# Editing a nanobody against a (2Fe-2S)-binding protein

Our target is a (2Fe-2S)-binding protein from the Parcubacteria group.

Here is its sequence: MSKQLNIPIGDISIGKKKRFEISGKKITVYHLQDGWFALDDECTHKGASLVQGVIIDDHIIECPRHGARFDIKTGKVLALPATHPLKTYKVLVEGDEVVVMIEDDECCGGSGAQDGCCGGQCGCGKNGH

And here is the starting nanobody, numbered sequentially along the chain: EVQLQASGGGFVQPGGSLRLSCAASGYIFSIHTIGWFRQAPGKEREFVSAIEMGPLRVTYYADSVKGRFTISRDNSKNTVYLQMNSLRAEDTATYYCAPKFSKNEDFSESEFAYWGQGTQVTVSS

A model of the two together, with the target as the first chain:
């Protein structure tokens, strides 16, 4: 079963972000100059809310607590103290809505681990947080 | 009391499209989710798609229909639609819509109530 979050395209202006909580997952959606992106809201260092952080150079999100930085498009860590990437979510623009795919596939690209989405047998059990 | 009535079924060739409607009446403000189910002869009723009635408009799809079917709703008419594209013979069934009042993400048949008559969809050459 797949789940989709459907956001009216006008809800988030260019250069802005908005946090959503759905089924216990906290997701921040970013409207950048060149597209829409979605990542986990909680910084991987200490769980600070990234929607409260600053977007830098239209592609970096800086955590408000300790200044960890992440690439908004890929979730990759760009600056300490974070050492683990953010989970990313597929985003499509369809008509007047932005569609965020949550638990879209049976397994992240064909495989998943027991505690993650990917591995040999799909054990995609994202707990609702 | 809540009542949901499905309509819009018919005959269509493989690869074709149909749009089903689910009109809700009665005390609809307590509905958390409206779901579509289908039942082929000799089969159990199976989940197809669902839409939450809240402001986030969260939508759910069975894997068998993902990418082919789209669920939506009308803000002013209390109507939910199921747009069915790229129809296949295995989509032939009676389609039902039903409300769910609990907010959990359990889409088993037992979580839904007030089952109506349904509408027949037949996909055949």
């Amino acid at each position: 079963m797949s789940k989709q979050l459907n956001i009216p395209i006008g809800d988030i202006s260019i250069g802005k972000k908005k946090r959503f909580e759905i089924s216990g997952k906290k997701i921040t959606v970013y409207h950048l100059q060149d597209g829409w992106f979605a990542l986990d809201d909680e910084c991987t260092h200490k769980g600070a809310s990234l929607v409260q952080g600053v977007i830098i150079d239209d592609h970096i999100i800086e955590c408000p607590r300790h200044g960890a930085r992440f690439d908004i498009k890929t979730g990759k860590v760009l600056a300490l103290p974070a050492t683990h990437p953010l989970k990313t979510y597929k985003v499509l623009v369809e008509g007047d809505e932005v569609v965020v795919m949550i638990e879209d596939d049976e397994c992240c690209g064909g495989s998943g681990a027991q505690d993650g989405c990917c591995g040999g047998q799909c054990g995609c059990g994202k707990n609702g947080h | 009391e809540v009542q949901l009535q499905a309509s819009g079924g018919g005959f269509v060739q493989p690869g074709g499209s149909l749009r089903l409607s689910c009109a809700a009446s009665g005390y609809i403000f307590s509905i958390h989710t409206i779901g579509w189910f289908r039942q082929a002869p000799g089969k159990e009723r199976e989940f197809v798609s669902a839409i939450e009635m809240g402001p986030l408009r969260v939508t759910y799809y069975a894997d068998s229909v993902k990418g082919r079917f789209t669920i939506s709703r009308d803000n002013s008419k209390n109507t939910v639609y199921l747009q069915m594209n790229s129809l296949r013979a295995e989509d032939t069934a009676t389609y039902y819509c039903a409300p769910k009042f609990s907010k959990n993400e359990d889409f088993s048949e037992s979580e839904f109530a007030y089952w109506g008559q349904g509408t027949q969809v037949t996909v055949s050459s």

Every structure and outcome we discuss is a computer prediction, not a measurement.

## p.Leu56Gly

We begin in the binder's CDR2 with p.Leu56Gly, which ranks far lower than the starting design, our first template. Leu56 rests against the target's Phe20. Glycine removes that side chain and loosens the backbone, and either change might explain why the mutant finds no reliable binding position.

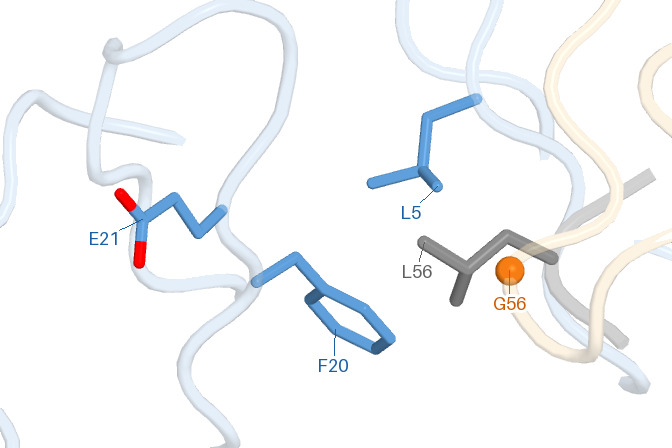
Here is p.Leu56Gly near target Leu5, Phe20 and Glu21, with the old side chain gray, the new residue orange and the target blue. The close-ups each come from a single predicted structure, whose polar contacts are dashed; some don't hold up in repeat predictions, and the text doesn't count them.

## p.Leu56Ile, p.Arg57Pro and p.Val58Phe

With p.Leu56Ile, p.Arg57Pro and p.Val58Phe together, the modelled interaction gets much weaker. In the template, Arg57 hydrogen-bonds through its backbone to the target's Asn6 and forms a salt bridge with Glu97, while Val58 nestles against target Lys3 and Ile22. The mutant's placement is uncertain, and we cannot single out a cause.

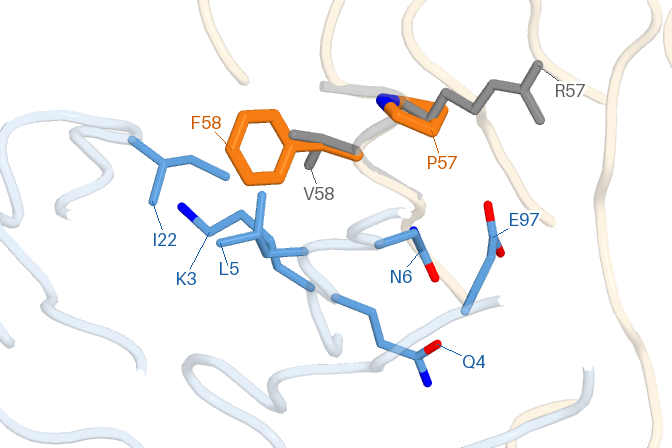
Overlaid on the template's pose, p.Val58Phe and p.Arg57Pro appear with target Lys3 through Asn6, Ile22 and Glu97.

## p.Thr59Gln

Next comes p.Thr59Gln, which ranks far lower. Thr59, also in CDR2, pairs backbone to backbone with the target's Gln4 and hydrogen-bonds to Asn6. Glutamine can hydrogen-bond too, yet no dependable complex emerges. Perhaps a long, flexible polar side chain fits poorly against this target strand.

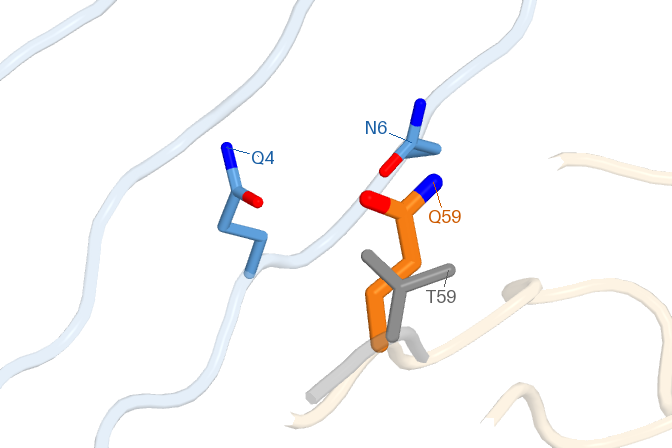
This is p.Thr59Gln beside target Gln4 and Asn6.

## p.Phe29Ser, p.Arg57Pro and p.Ser102Gly

Combine p.Phe29Ser, p.Arg57Pro and p.Ser102Gly, and the mutant ranks far lower, with no trustworthy placement. Neither Phe29 in CDR1 nor Ser102 in CDR3 steadily touches the target. Proline lacks an amide hydrogen and could disrupt the backbone bond to target Asn6, though the other edits might disturb the binder's loops.

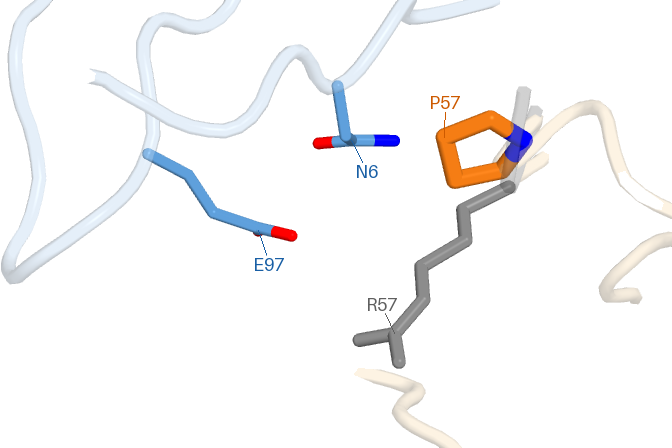
We see p.Arg57Pro overlaid on the template's pose, near target Asn6 and Glu97.

## p.Val58Tyr, p.Thr59Tyr and p.Glu105Gln

The modelled interaction gets much weaker with p.Val58Tyr, p.Thr59Tyr and p.Glu105Gln. The template's Glu105, in CDR3, lies against target Lys3, forms a salt bridge with it and hydrogen-bonds to Ser23. Glutamine removes the charge, while the tyrosines may crowd CDR2. With the complex unresolved, we cannot separate these effects.

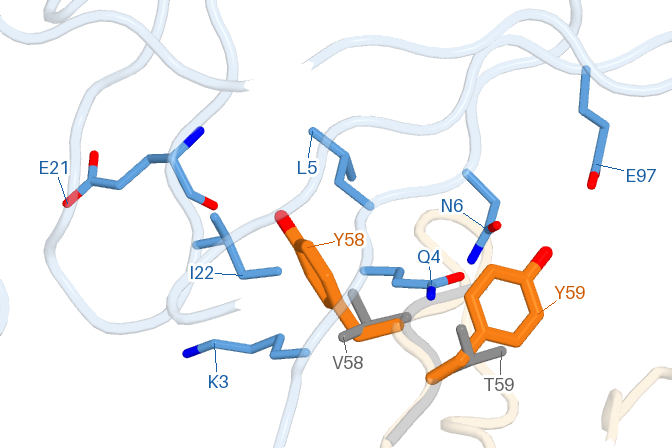
Superimposed on the template's pose are p.Val58Tyr and p.Thr59Tyr, with target Lys3 through Asn6, Glu21, Ile22 and Glu97.

## p.Arg57Ile

Now take p.Arg57Ile: it ranks higher and becomes the template. The salt bridge to target Glu97 is gone, so that pairing is dispensable. Ile57 bonds backbone to backbone with target Asn6 and also leans against it. Isoleucine branches close to the backbone and favors an extended shape, which plausibly suits pairing with a strand.

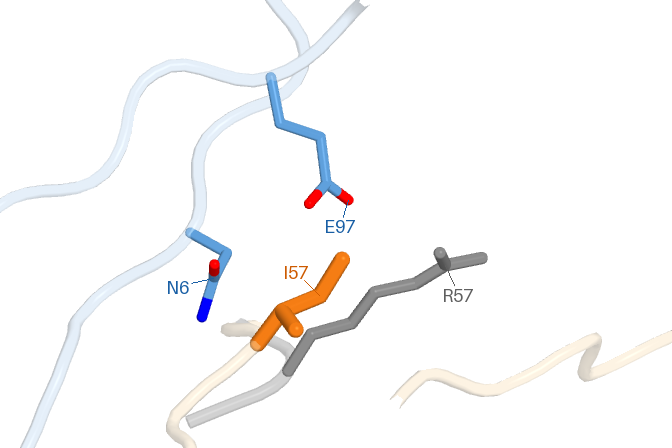
Here p.Arg57Ile is drawn with target Asn6 and Glu97.

## p.Ile28Thr

Over in CDR1, p.Ile28Thr ranks about level with the template, which we keep. Neither side chain makes lasting contact with the target, so the added polarity probably matters little here.

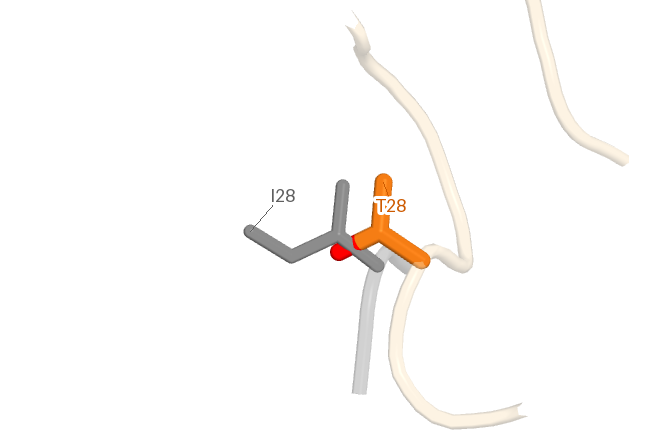
This view shows p.Ile28Thr, with no target residue near enough to draw.

## p.Ile57Ala

What about p.Ile57Ala? The modelled interaction gets much weaker, and the binder has no settled position. Alanine could in principle keep isoleucine's backbone bond to target Asn6. Since both arginine and isoleucine support a complex, I infer that this position also needs a substantial side chain.

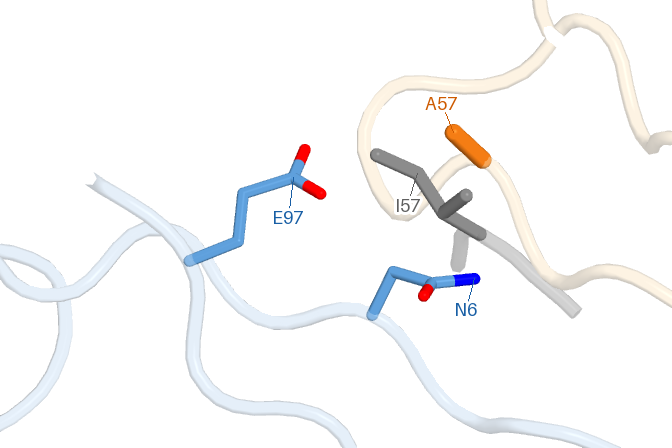
The edit p.Ile57Ala is shown near target Asn6 and Glu97.

## p.Thr59Leu

With p.Thr59Leu, the modelled interaction gets stronger, and we carry the edit forward alongside Ile57. The backbone bond to target Gln4 survives. Threonine's hydrogen bond to Asn6 gives way to snug contact with both Gln4 and Asn6. Those residues are polar, but their carbon portions apparently offer a useful surface for leucine.

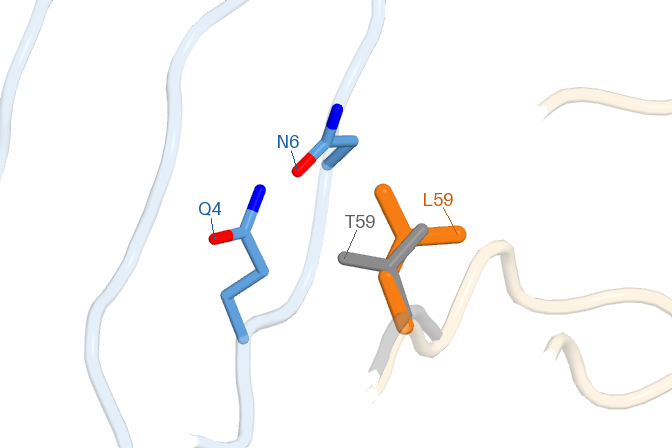
Here is p.Thr59Leu next to target Gln4 and Asn6.

## p.Leu56Tyr, p.Glu105Tyr and p.Phe107Gly

The mutant carrying p.Leu56Tyr, p.Glu105Tyr and p.Phe107Gly ranks far lower. Tyr56 still meets target Phe20, but CDR3 lets go: position 105 leaves target Lys3 and Ser23, and 107 leaves Met1. The binder's Tyr60 gains a hydrogen bond to Ser23, while its Leu59 and Tyr61 stop pressing against Asn6 and Gln4, respectively. The losses are widespread, and no single edit can take the blame.

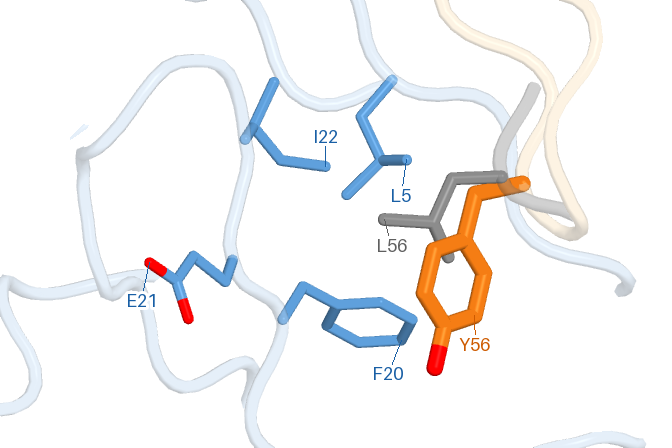
We see p.Leu56Tyr with target Leu5, Phe20, Glu21 and Ile22.

## p.Val58Phe, p.Leu59Phe and p.Glu105Pro

For p.Val58Phe, p.Leu59Phe and p.Glu105Pro, the modelled interaction is much weaker, and no convincing complex forms. Rings may be too bulky where Val58 and Leu59 meet the target's strand, and proline cannot keep the salt bridge to target Lys3. Any of these could contribute.

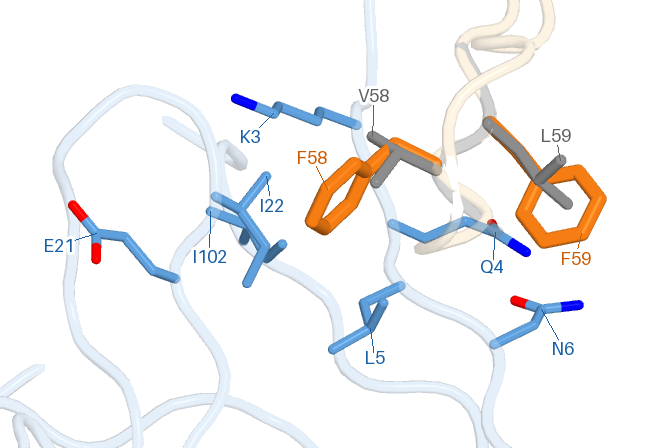
Laid over the template's pose, p.Val58Phe and p.Leu59Phe appear with target Lys3 through Asn6, Glu21, Ile22 and Ile102.

## p.Ile28Thr, p.Ser30Gly and p.Leu59Ile

Together, p.Ile28Thr, p.Ser30Gly and p.Leu59Ile rank higher, so all three enter the template. The CDR1 positions make no steady target contact, and Ile59 keeps leucine's contacts with target Gln4 and Asn6. The contacts therefore don't explain the gain. Isoleucine's preference for strands could help, but so could a change in CDR1's shape.

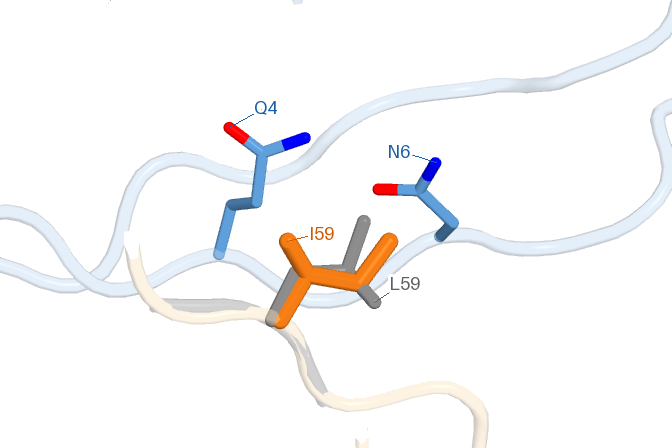
This is p.Leu59Ile beside target Gln4 and Asn6.

## p.Ile57Arg, p.Ser102Asp and p.Phe107Leu

Apply p.Ile57Arg, p.Ser102Asp and p.Phe107Leu, and the mutant ranks far lower. Arg57 keeps the contacts with target Asn6 and restores the salt bridge to Glu97. Leu107 still touches target Met1, and Asp102 stays out of steady contact. Nothing here accounts for the drop, although it agrees with the earlier preference for isoleucine at 57.

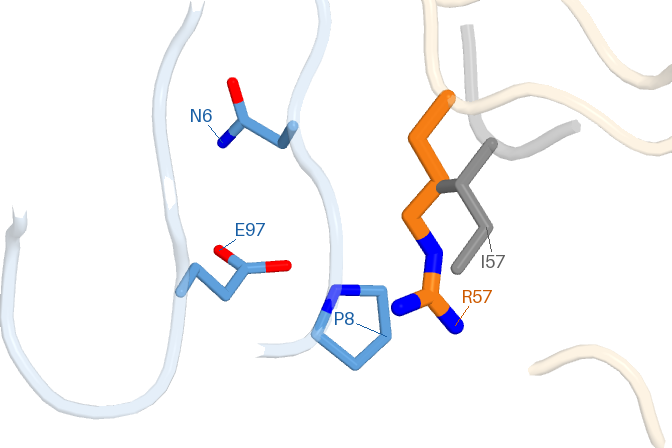
Here p.Ile57Arg appears with target Asn6, Pro8 and Glu97.

## p.Leu56Tyr

On its own, p.Leu56Tyr makes the modelled interaction weaker. Tyrosine keeps leucine's contact with target Phe20 and reaches Ile22 as well. Touching more of the target is evidently not enough, and a flat ring may fit this spot less well than leucine does.

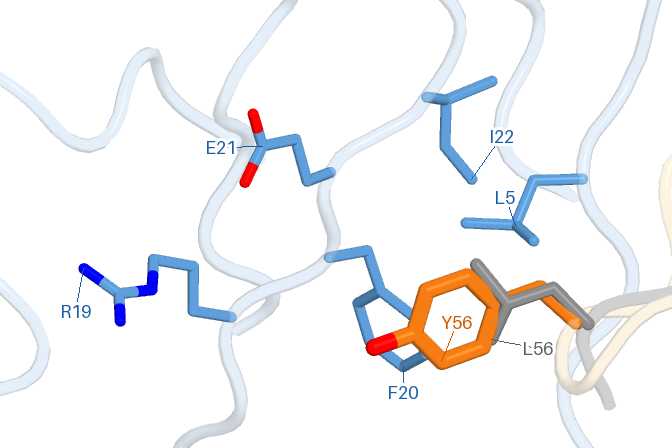
The edit p.Leu56Tyr is drawn with target Leu5 and Arg19 through Ile22.

## p.Leu56His

A smaller ring, p.Leu56His, also ranks lower than the template. Like tyrosine, histidine adds target Ile22 to the Phe20 contact. Both rings carry polar atoms, so this greasy patch may prefer a purely hydrocarbon side chain.

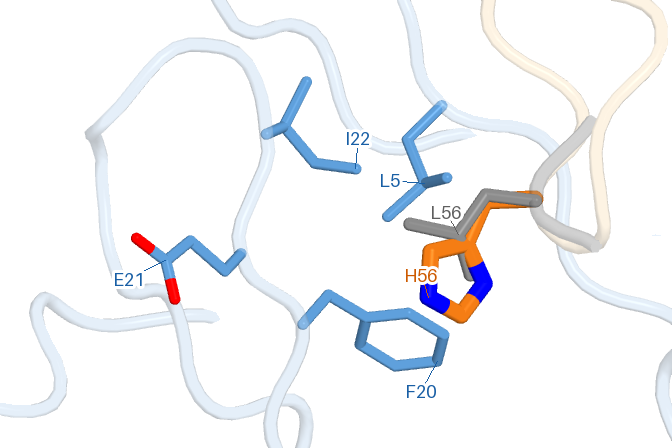
We see p.Leu56His near target Leu5, Phe20, Glu21 and Ile22.

## p.Glu105Tyr

With p.Glu105Tyr alone, the modelled interaction gets weaker. In this template, Glu105 pairs with target Lys3 and bonds to Ser23, although it sits near the like-charged target Asp104. Tyrosine removes that repulsion, rests on Ser23 and hydrogen-bonds to it, backbone included. But it abandons Lys3, and the binder's Tyr61 slips off Gln4. Those losses seem to outweigh the gains.

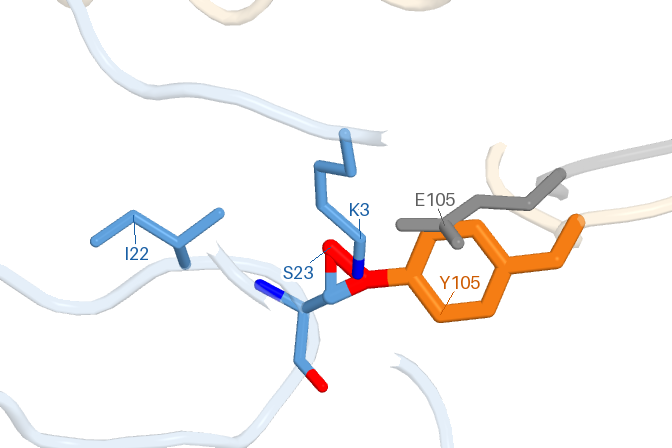
Here is p.Glu105Tyr with target Lys3, Ile22 and Ser23.

## p.Val58Ala

Trimming a side chain with p.Val58Ala gives a mutant that ranks far lower. Valine sits firmly against target Lys3 and Ile22, whereas alanine only grazes Gln4, Leu5 and Ile22. The binder's Leu56 picks up target Leu5, but that apparently cannot make up for the space valine filled.

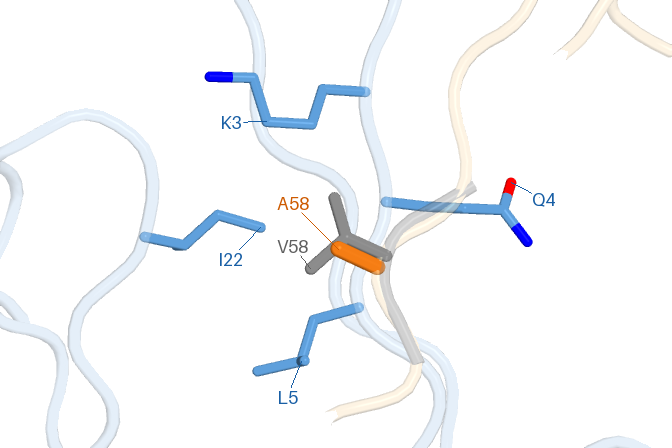
This view shows p.Val58Ala among target Lys3, Gln4, Leu5 and Ile22.

## p.Leu56Ile, p.Glu105Ile and p.Phe107Pro

The combination of p.Leu56Ile, p.Glu105Ile and p.Phe107Pro ranks lower. Ile56 still meets target Phe20 and Pro107 still meets Met1, but Ile105 loses hold of Lys3 and Ser23. The binder's Asp106 takes over the salt bridge to Lys3. That hints that this lysine attracts an acidic partner, though we cannot apportion the decline among the edits.

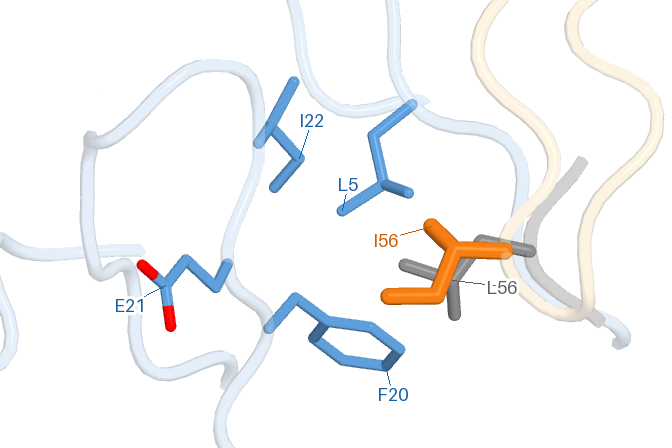
Here p.Leu56Ile is shown with target Leu5, Phe20, Glu21 and Ile22.

## What this target wants from a binder

Our best design carries p.Ile28Thr, p.Ser30Gly, p.Arg57Ile and p.Thr59Ile. It ranks far higher than the start, and its interface is predicted with confidence.

Here is its sequence: EVQLQASGGGFVQPGGSLRLSCAASGYTFGIHTIGWFRQAPGKEREFVSAIEMGPLIVIYYADSVKGRFTISRDNSKNTVYLQMNSLRAEDTATYYCAPKFSKNEDFSESEFAYWGQGTQVTVSS

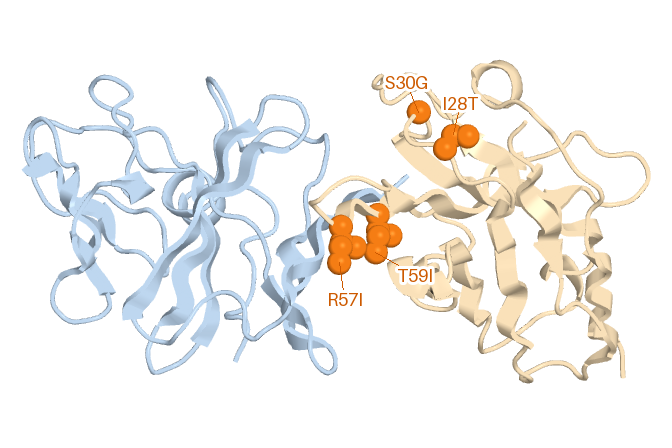
The whole complex shows the target in pale blue, the binder in pale orange and the side chains that differ from the start as orange spheres.

The predictions favor a binder that runs alongside the target's N-terminal strand, with binder residues 57, 59 and 61 pairing backbone to backbone with target Asn6, Gln4 and Ser2. Along that stretch they favor branched hydrophobic side chains: leucine at 56 against Phe20, isoleucine at 57, valine at 58 against Lys3 and Ile22, and isoleucine or leucine at 59.

In CDR3, the predictions favor glutamate at 105, facing target Lys3 and Ser23. Target Met1 is held by the binder's Phe47, Tyr60, Asp63 and Phe107, and binder Lys66 rests against target Ser2. None of those supporting residues is edited alone, so their individual worth remains open.

Finally, the predictions argue against glycine or polar rings at 56, alanine at 57 or 58, and glutamine at 59. Proline at 57 and aromatic rings at 58 or 59 also look unfavorable, though we see them only in combinations. On this surface, a close fit along the strand appears to count for more than extra contacts or a salt bridge to Glu97.